# Shaping a nanobody interface against CutA

How do you grip a protein surface where charged side chains sit right beside greasy ones? This site on CutA, the periplasmic divalent cation tolerance protein, mixes glutamates and lysines with isoleucines, aromatic rings and exposed backbone. A binder has to cover nonpolar surface without leaving polar groups buried and unpaired.

Target sequence: MSFIAVYVTHPSNEEAKKICDILLNKKLIACYNLFPVENAYWWNGNIENSSETVSILKTAKWNWGKLKNEIKVIHSYKIPCIMKIEVEANEEYESWINETII

Starting nanobody: QVQLVESGGGLVQAGGSLRLSCAASGRTSGIFIMGWFRQAQGKEREFVATIVLILGVTYYTNSVKGRFTISRDDATNTVYLQMNSLKPEDTAIYYCAAGEKGFGPRYYDAREYAYWGQGTQVTVSS

Predicted starting complex, target first:
């Protein structure tokens, strides 16, 4: 049974870890990965560059609504990037994700 | 409709310590970050430190890292700035600031903060 990976950007590694640990402790996700990124974006008519941290959150498809809403509450951005990606993986890993979060 | 009241400023000798307090009152439910800016005479207001209230994550300007610590008391809507190993260059009016959620990693930018205290003077003598 497939699952979803949810891509979220954060202003720092520390905020990303805090958010991801909250989500993990609530069983809203089975696991997460963090990695730093360099980014560029439009702001006030200019292109700005900065550093952010991306989290990849892995959870069941049925958890999308609750997960998205919880992230919106605790995230420091007014409009955070929260992207859902449907994922197919090896069957044992799919089973583990879905069983872990019940 | 948020009021910020600073306290704890004063005169201290170089190498000494002070602890600033900032109490928030009024309609605080929308406040997401609280922090400190400072303004030395004749200079622009500069970012010092901020804390993300829900997450407890802190940010500091480079010149105060390792010397200053920002913290909060959830029960009283109060943030503190513990200032150790003070230098004459730390002399400034210190302003408490509070903001709602921002639109990116811009916690150092004063324009992200909607509410400001009146300021408290910190003077570090040599």
């Amino acid at each position: 049974m497939s699952f979803i990976a949810v891509y979220v950007t954060h202003p720092s590694n520390e905020e990303a870890k805090k958010i991801c640990d909250i989500l993990l402790n609530k069983k809203l996700i089975a696991c997460y990965n963090l990695f730093p990124v360099e980014n560029a974006y439009w702001w006030n008519g200019n292109i700005e560059n900065s550093s952010e941290t991306v989290s990849i959150l892995k959870t069941a498809k049925w958890n999308w609504g609750k997960l998205k809403n919880e992230i919106k509450v605790i995230h420091s951005y007014k409009i955070p990037c929260i992207m859902k990606i449907e994922v197919e993986a090896n069957e044992e890993y799919e089973s583990w994700i879905n069983e872990t979060i019940i | 409709q948020v009021q910020l009241v600073e306290s704890g400023g004063g005169l201290v000798q170089a190498g000494g310590s002070l602890r600033l307090s900032c109490a928030a009152s009024g309609r605080t439910s929308g406040i997401f970050i609280m922090g400190w800016f400072r303004q030395a005479q004749g200079k622009e207001r500069e970012f010092v430190a901020t804390i993300v209230l829900i997450l407890g994550v802190t940010y500091y300007t480079n010149s105060v890292k390792g010397r200053f610590t920002i913290s909060r008391d959830d029960a009283t809507n109060t943030v503190y700035l513990q200032m150790n190993s003070l230098k004459p260059e730390d002399t400034a009016i210190y302003y408490c600031a509070a903001g709602e959620k921002g639109f990116g990693p811009r916690y150092y930018d004063a324009r992200e903060y909607a509410y400001w205290g009146q300021g408290t003077q910190v003077t570090v003598s040599s």

All the complexes here are computer models, and the outcomes are predictions drawn from them rather than measurements. Numbering runs sequentially along each chain, without an antibody numbering scheme. Every mutation is in the binder, and each variant is made from and compared with the current lead, initially the starting nanobody.

## CDR2 on the target helix, with a CDR3 salt bridge

V57R replaces a CDR2 valine that packs against target E14, E15 and K18. The variant is predicted to lose a great deal of affinity. No reliable bound arrangement emerges. Nearby glutamates might seem to invite arginine, but its long side chain may not fit where valine does.

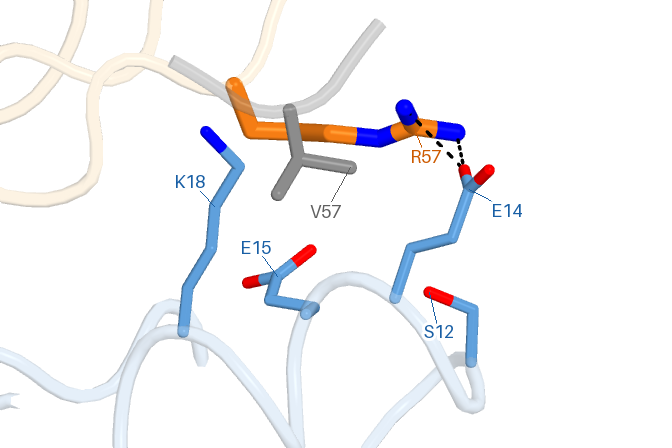
V57R near target S12, E14, E15 and K18, with the old side chain gray, the new one orange and the target's residues blue. Here and below, any dashes link polar atoms that lie close in one sampled model; only those that persist from model to model count as bonds in the text.

Y59N removes a tyrosine that both packs on and hydrogen-bonds to target S12 and E15. Under this variant, the predicted interaction is disfavoured. Asparagine makes no lasting target contact, probably because it is too short to reach those partners.

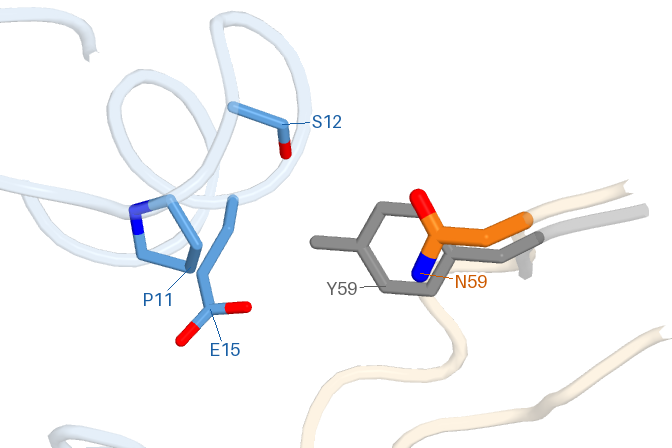
Y59N beside target P11, S12 and E15.

V57I with Y59T changes both residues that face this end of the target helix, around S12 and E15. Modelled binding is severely impaired. The complex is too uncertain to read contacts from, so we cannot divide the blame between the bulkier residue at 57 and the shorter one at 59.

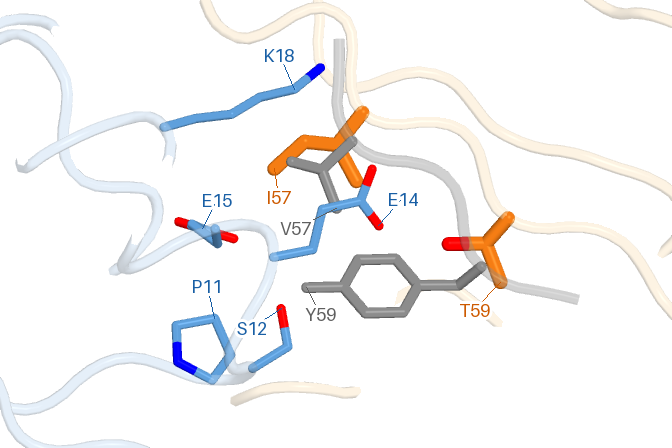
V57I and Y59T with target P11, S12, E14, E15 and K18.

Y59F deletes the hydroxyl facing target S12 and E15, while R106Y replaces a CDR3 arginine that packs on target W43 and forms a salt bridge with E48. The prediction is a poorer binder than the current lead. F59 packs on target P11 and S12, and Y106 on Y41 and W43. Despite some new contacts elsewhere, the ring packing apparently fails to repay the lost hydrogen bonds and salt bridge, though neither mutation is isolated.

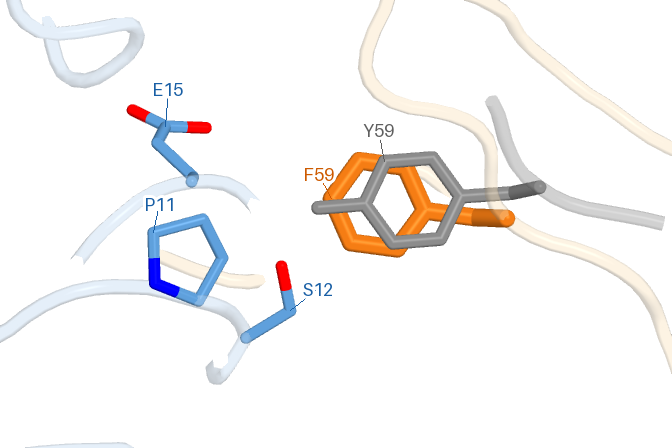
Y59F alongside target P11, S12 and E15.

V57Y with Y59I puts a ring where valine meets target E14, E15 and K18, and removes the one reaching S12 and E15. This variant is expected to engage the target far less strongly. It has no well-defined bound position; crowding at 57 and lost hydrogen bonds at 59 are both plausible causes.

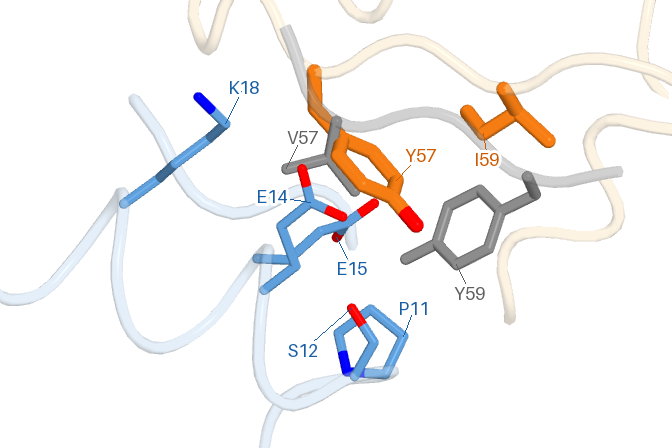
V57Y and Y59I near target P11, S12, E14, E15 and K18.

## CDR1 and its neighbours across the site

F32I replaces the CDR1 ring that lies against target I74, H75 and S76. The computed effect on binding is about neutral, and the lead stays unchanged. Isoleucine only grazes target S76, which suggests that the ring's packing contributes little.

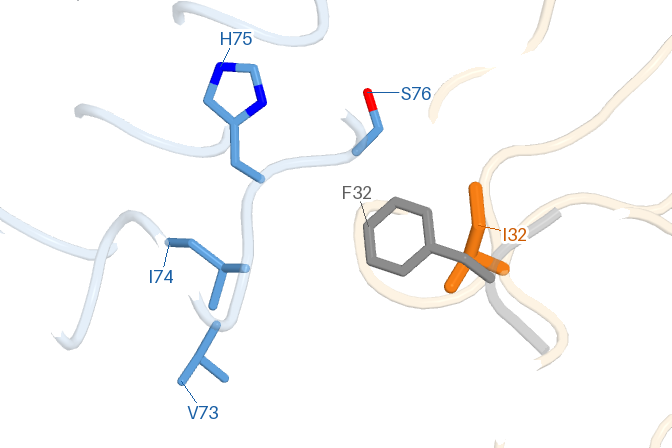
F32I by target V73, I74, H75 and S76.

F32G strips away that same side chain on target I74 to S76, while Y59I removes the tyrosine bonded to S12 and E15. The pair is predicted to lose much of the lead's affinity, and the model finds no convincing complex. The missing tyrosine is a suspect, but glycine could also loosen CDR1.

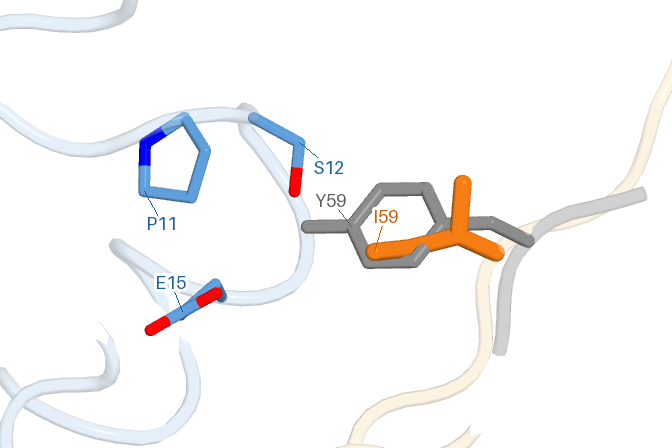
Y59I next to target P11, S12 and E15.

V57L lengthens the side chain on target E14, E15 and K18, and G102E replaces a CDR3 glycine whose backbone hydrogen-bonds to the backbone of target S76 and K78. Interaction is strongly disfavoured in the prediction. With no trustworthy geometry, a poorly fitting leucine cannot be distinguished from an awkwardly placed charge.

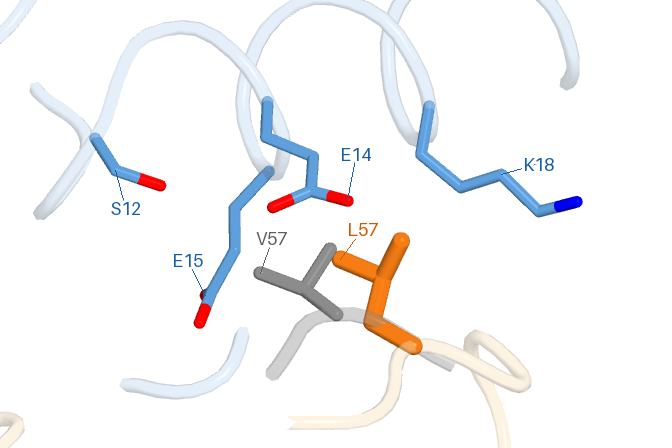
V57L facing target S12, E14, E15 and K18.

## The helix face and the target's 76–78 loop

L55T shortens a CDR2 leucine that rests on target E15, K18 and I19. According to the model, this impairs binding. Threonine keeps only the contact with K18, and binder Y59 stops packing on target E15. Leucine probably suits the spot because it covers both I19 and the hydrocarbon stems of the charged residues.

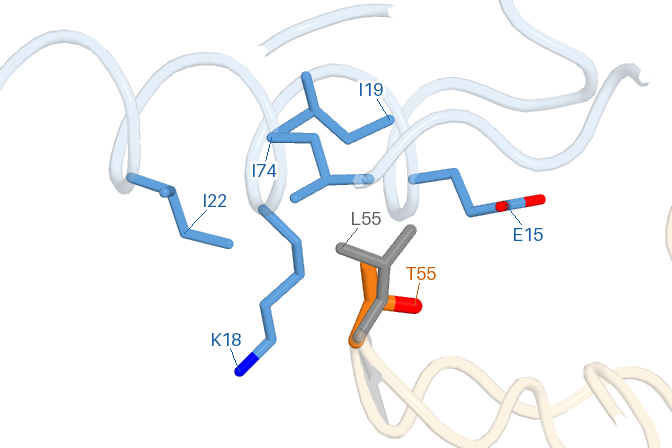
L55T among target E15, K18, I19, I22 and I74.

L55F enlarges that leucine on target E15, K18 and I19, while Y59F removes the hydroxyl serving S12 and E15. The expected result is a much poorer binder. No dependable complex forms in the model. A rigid ring may fit badly at 55, but the missing hydroxyl confounds that reading.

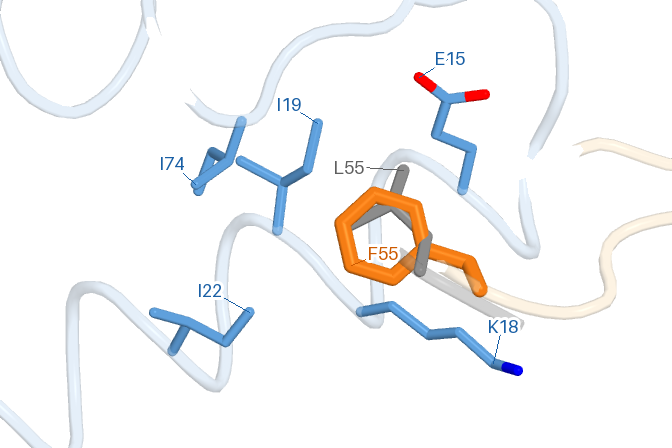
L55F with target E15, K18, I19, I22 and I74.

G102T adds a side chain to the glycine that pairs with the backbone of target S76 and K78. This variant is predicted to engage the target more strongly, and it becomes the current lead. The backbone hydrogen bonds persist and binder Y59 loses its packing on target E15, so contacts do not explain the gain. Threonine may restrict the loop to a shape suited to pairing.

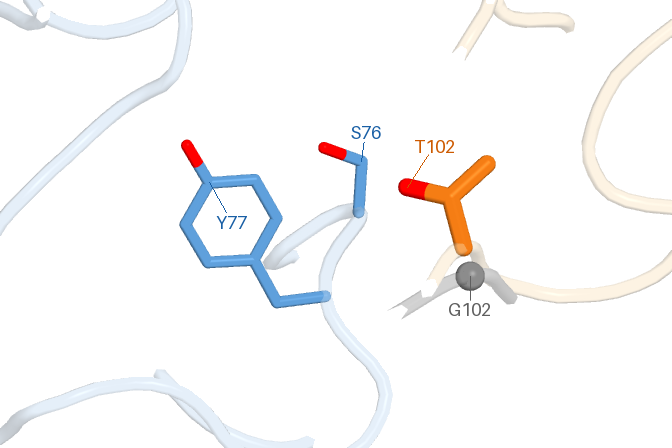
G102T beside target S76 and Y77.

Y59D, made with T102 in place, removes the tyrosine that still hydrogen-bonds to target S12 and E15. Its predicted effect is unfavourable for binding. Aspartate finds no stable partner, although binder Y107 now touches target P11. Like asparagine, it probably lacks the reach, and its charge is a poor match for E15.

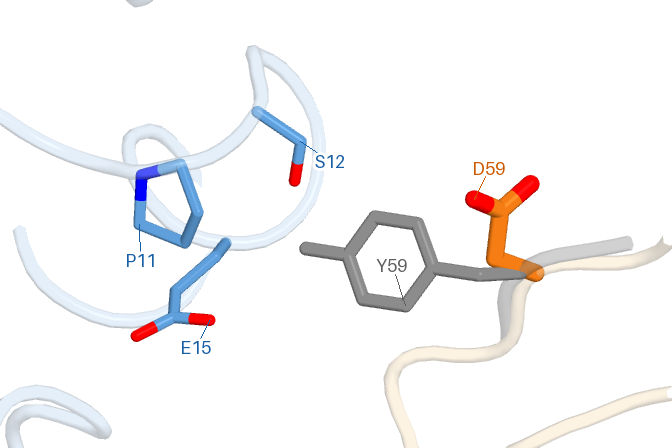
Y59D near target P11, S12 and E15.

I54F replaces a CDR2 isoleucine that only brushes target I74 in the current lead. The variant is predicted to gain affinity and is carried forward. Phenylalanine packs on both target I22 and I74, while binder L55 gains packing on target K18 and Y59 regains it on E15. The larger ring seems to span a hydrophobic patch that isoleucine left underfilled.

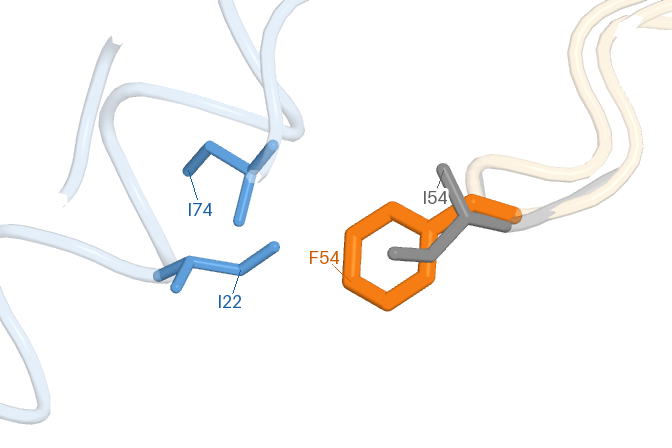
I54F against target I22 and I74.

## CDR3 at the target strands, and across to the helix

P105R replaces a proline packed on target P11, E52 and Y77, while R111S replaces an arginine with only marginal contact to target N44. Interaction is predicted to be favoured, and both mutations join the current lead. R105 packs on target P11 and hydrogen-bonds to S50 and the backbone of P11 and S51, whereas S111 makes no persistent contact. The new hydrogen bonds are an attractive explanation, but this pair cannot establish either mutation's share.

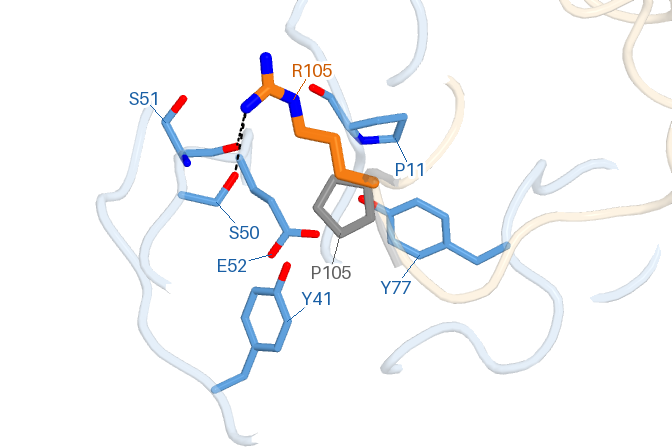
P105R with target P11, Y41, S50, S51, E52 and Y77.

V57H puts an imidazole in place of the valine on target E14, E15 and K18. Computed binding is badly impaired. Histidine touches the same residues, but binder F54 loses target I22 and Y59 loses its packing on E15, even as other contacts appear. The extra bulk may shift CDR2, consistent with the poor showing of every variant with a larger residue here.

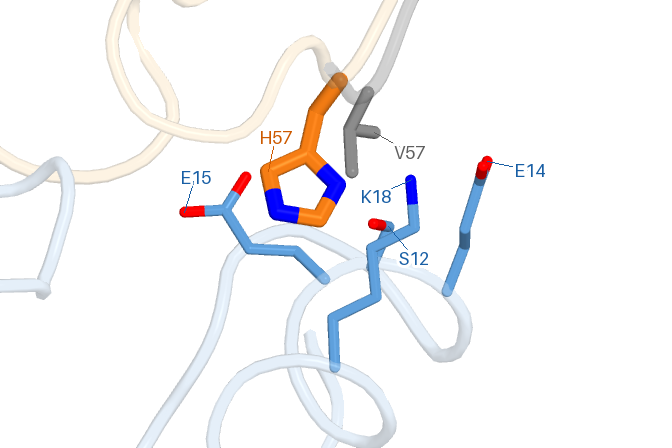
V57H beside target S12, E14, E15 and K18.

R105Y replaces the arginine bonded to target S50 and the backbone of P11 and S51. This is expected to be a poorer binder than the current lead. Tyrosine packs on target P11, Y41 and S50 and hydrogen-bonds to Y41. The site seems to prefer arginine's spread of donors, which a single hydroxyl cannot reproduce.

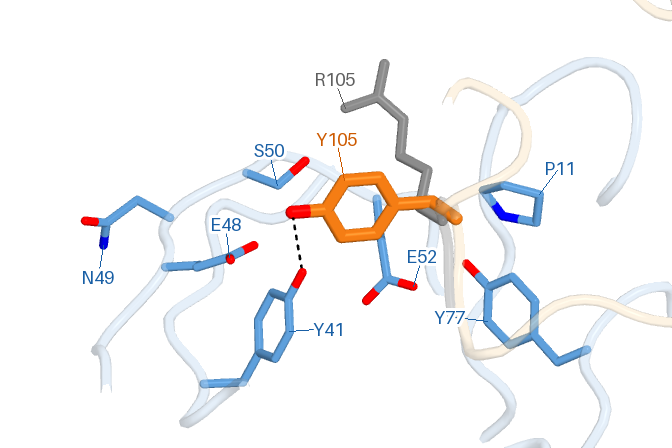
R105Y among target P11, Y41, E48, N49, S50, E52 and Y77.

## Around the target's exposed backbone

F32Y adds a hydroxyl to the ring on target H75 and S76, while T102I removes one from the residue paired with S76 and K78. The modelled variant engages the target less strongly. Y32 adds a hydrogen bond to the backbone of target I74, I102 keeps the backbone pairing, and binder F103 gains packing on target I79. These contacts leave the loss unexplained.

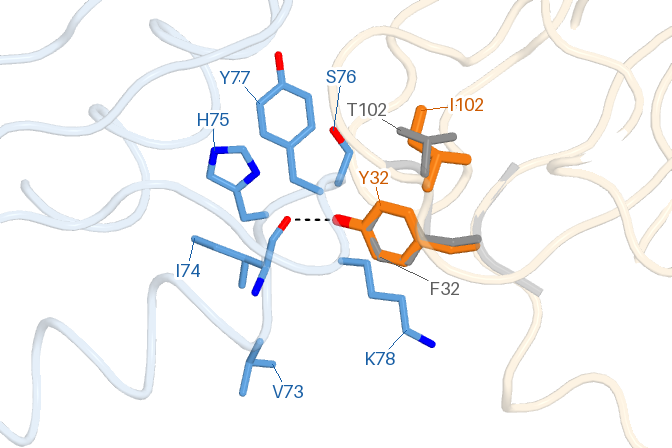
F32Y and T102I along target V73, I74, H75, S76, Y77 and K78.

K101V removes a lysine that hydrogen-bonds to the backbone of target K72, V73 and H75 and packs along S76 to K78. Its partner, R106I, removes the arginine on target W43 and E48. The computed effect is highly unfavourable. V101 packs on target Y77 and pairs with the K78 backbone, I106 scarcely reaches S50, and binder T102 loses its bond to S76 as the interface rearranges. Lysine's charge probably suits the exposed carbonyls at the helix end, and neither replacement can supply a charged interaction, though their separate costs are unknown.

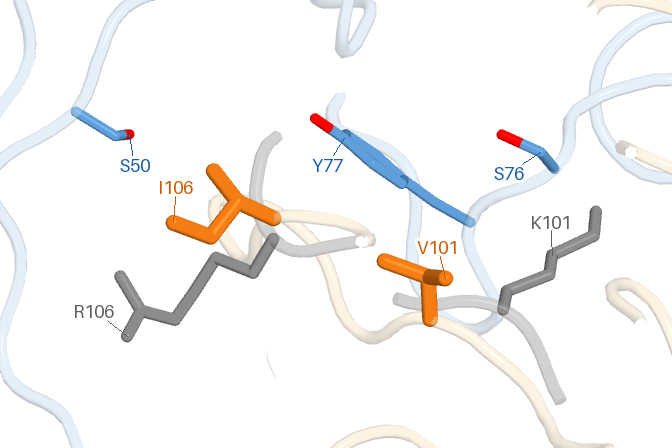
K101V and R106I near target S50, S76 and Y77, with the old binder laid onto the new pose.

T102S trims the threonine paired with target S76 and K78, while G104L enlarges a glycine that lightly touches Y77. The variant is predicted to suffer a large loss of affinity. L104 packs on target Y41 and W43, but S102 keeps only the K78 pairing. Binder R105 loses its bond to target P11, and L55 and V57 lose contacts with K18. Either mutation could be altering the loop and tilting the whole binder.

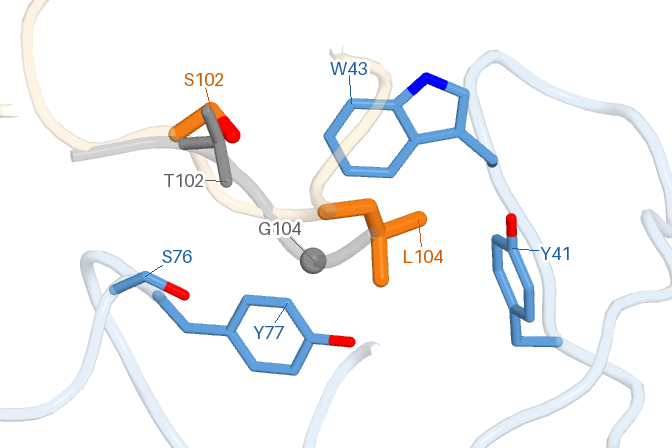
T102S and G104L near target Y41, W43, S76 and Y77.

## What CutA wants from a binder

The best design carries I54F, G102T, P105R and R111S, and is predicted to bind far better than the start, with a confidently modelled interface.

Final nanobody: QVQLVESGGGLVQAGGSLRLSCAASGRTSGIFIMGWFRQAQGKEREFVATIVLFLGVTYYTNSVKGRFTISRDDATNTVYLQMNSLKPEDTAIYYCAAGEKTFGRRYYDASEYAYWGQGTQVTVSS

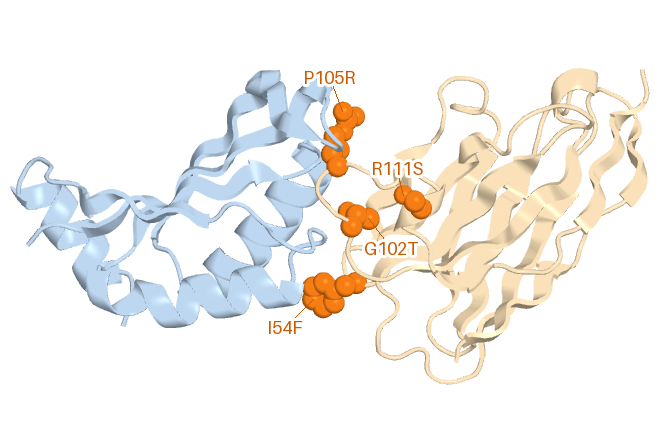
The final complex, with the target pale blue, the binder pale orange and side chains that differ from the start as orange spheres.

In CDR2, the predictions favour closely fitted packing: an aromatic ring at 54 across target I22 and I74, leucine at 55 over I19, a compact valine at 57, and tyrosine at 59 reaching S12 and E15. CDR1 position 32 looks more forgiving, accepting phenylalanine or isoleucine.

In CDR3, they favour threonine at 102, paired with the target's backbone at S76 and K78, and arginine at 105 donating hydrogen bonds around P11, S50 and S51. Binder F103 covers target W43 and K78, although it is never varied. Lysine at 101 for the helix-end carbonyls, glycine at 104 and arginine at 106 for target E48 look worth keeping, on the weaker evidence of paired mutations.

The models argue against added bulk at 57, short polar residues at 55 or 59, and trading well-placed hydrogen bonds or salt bridges for extra packing.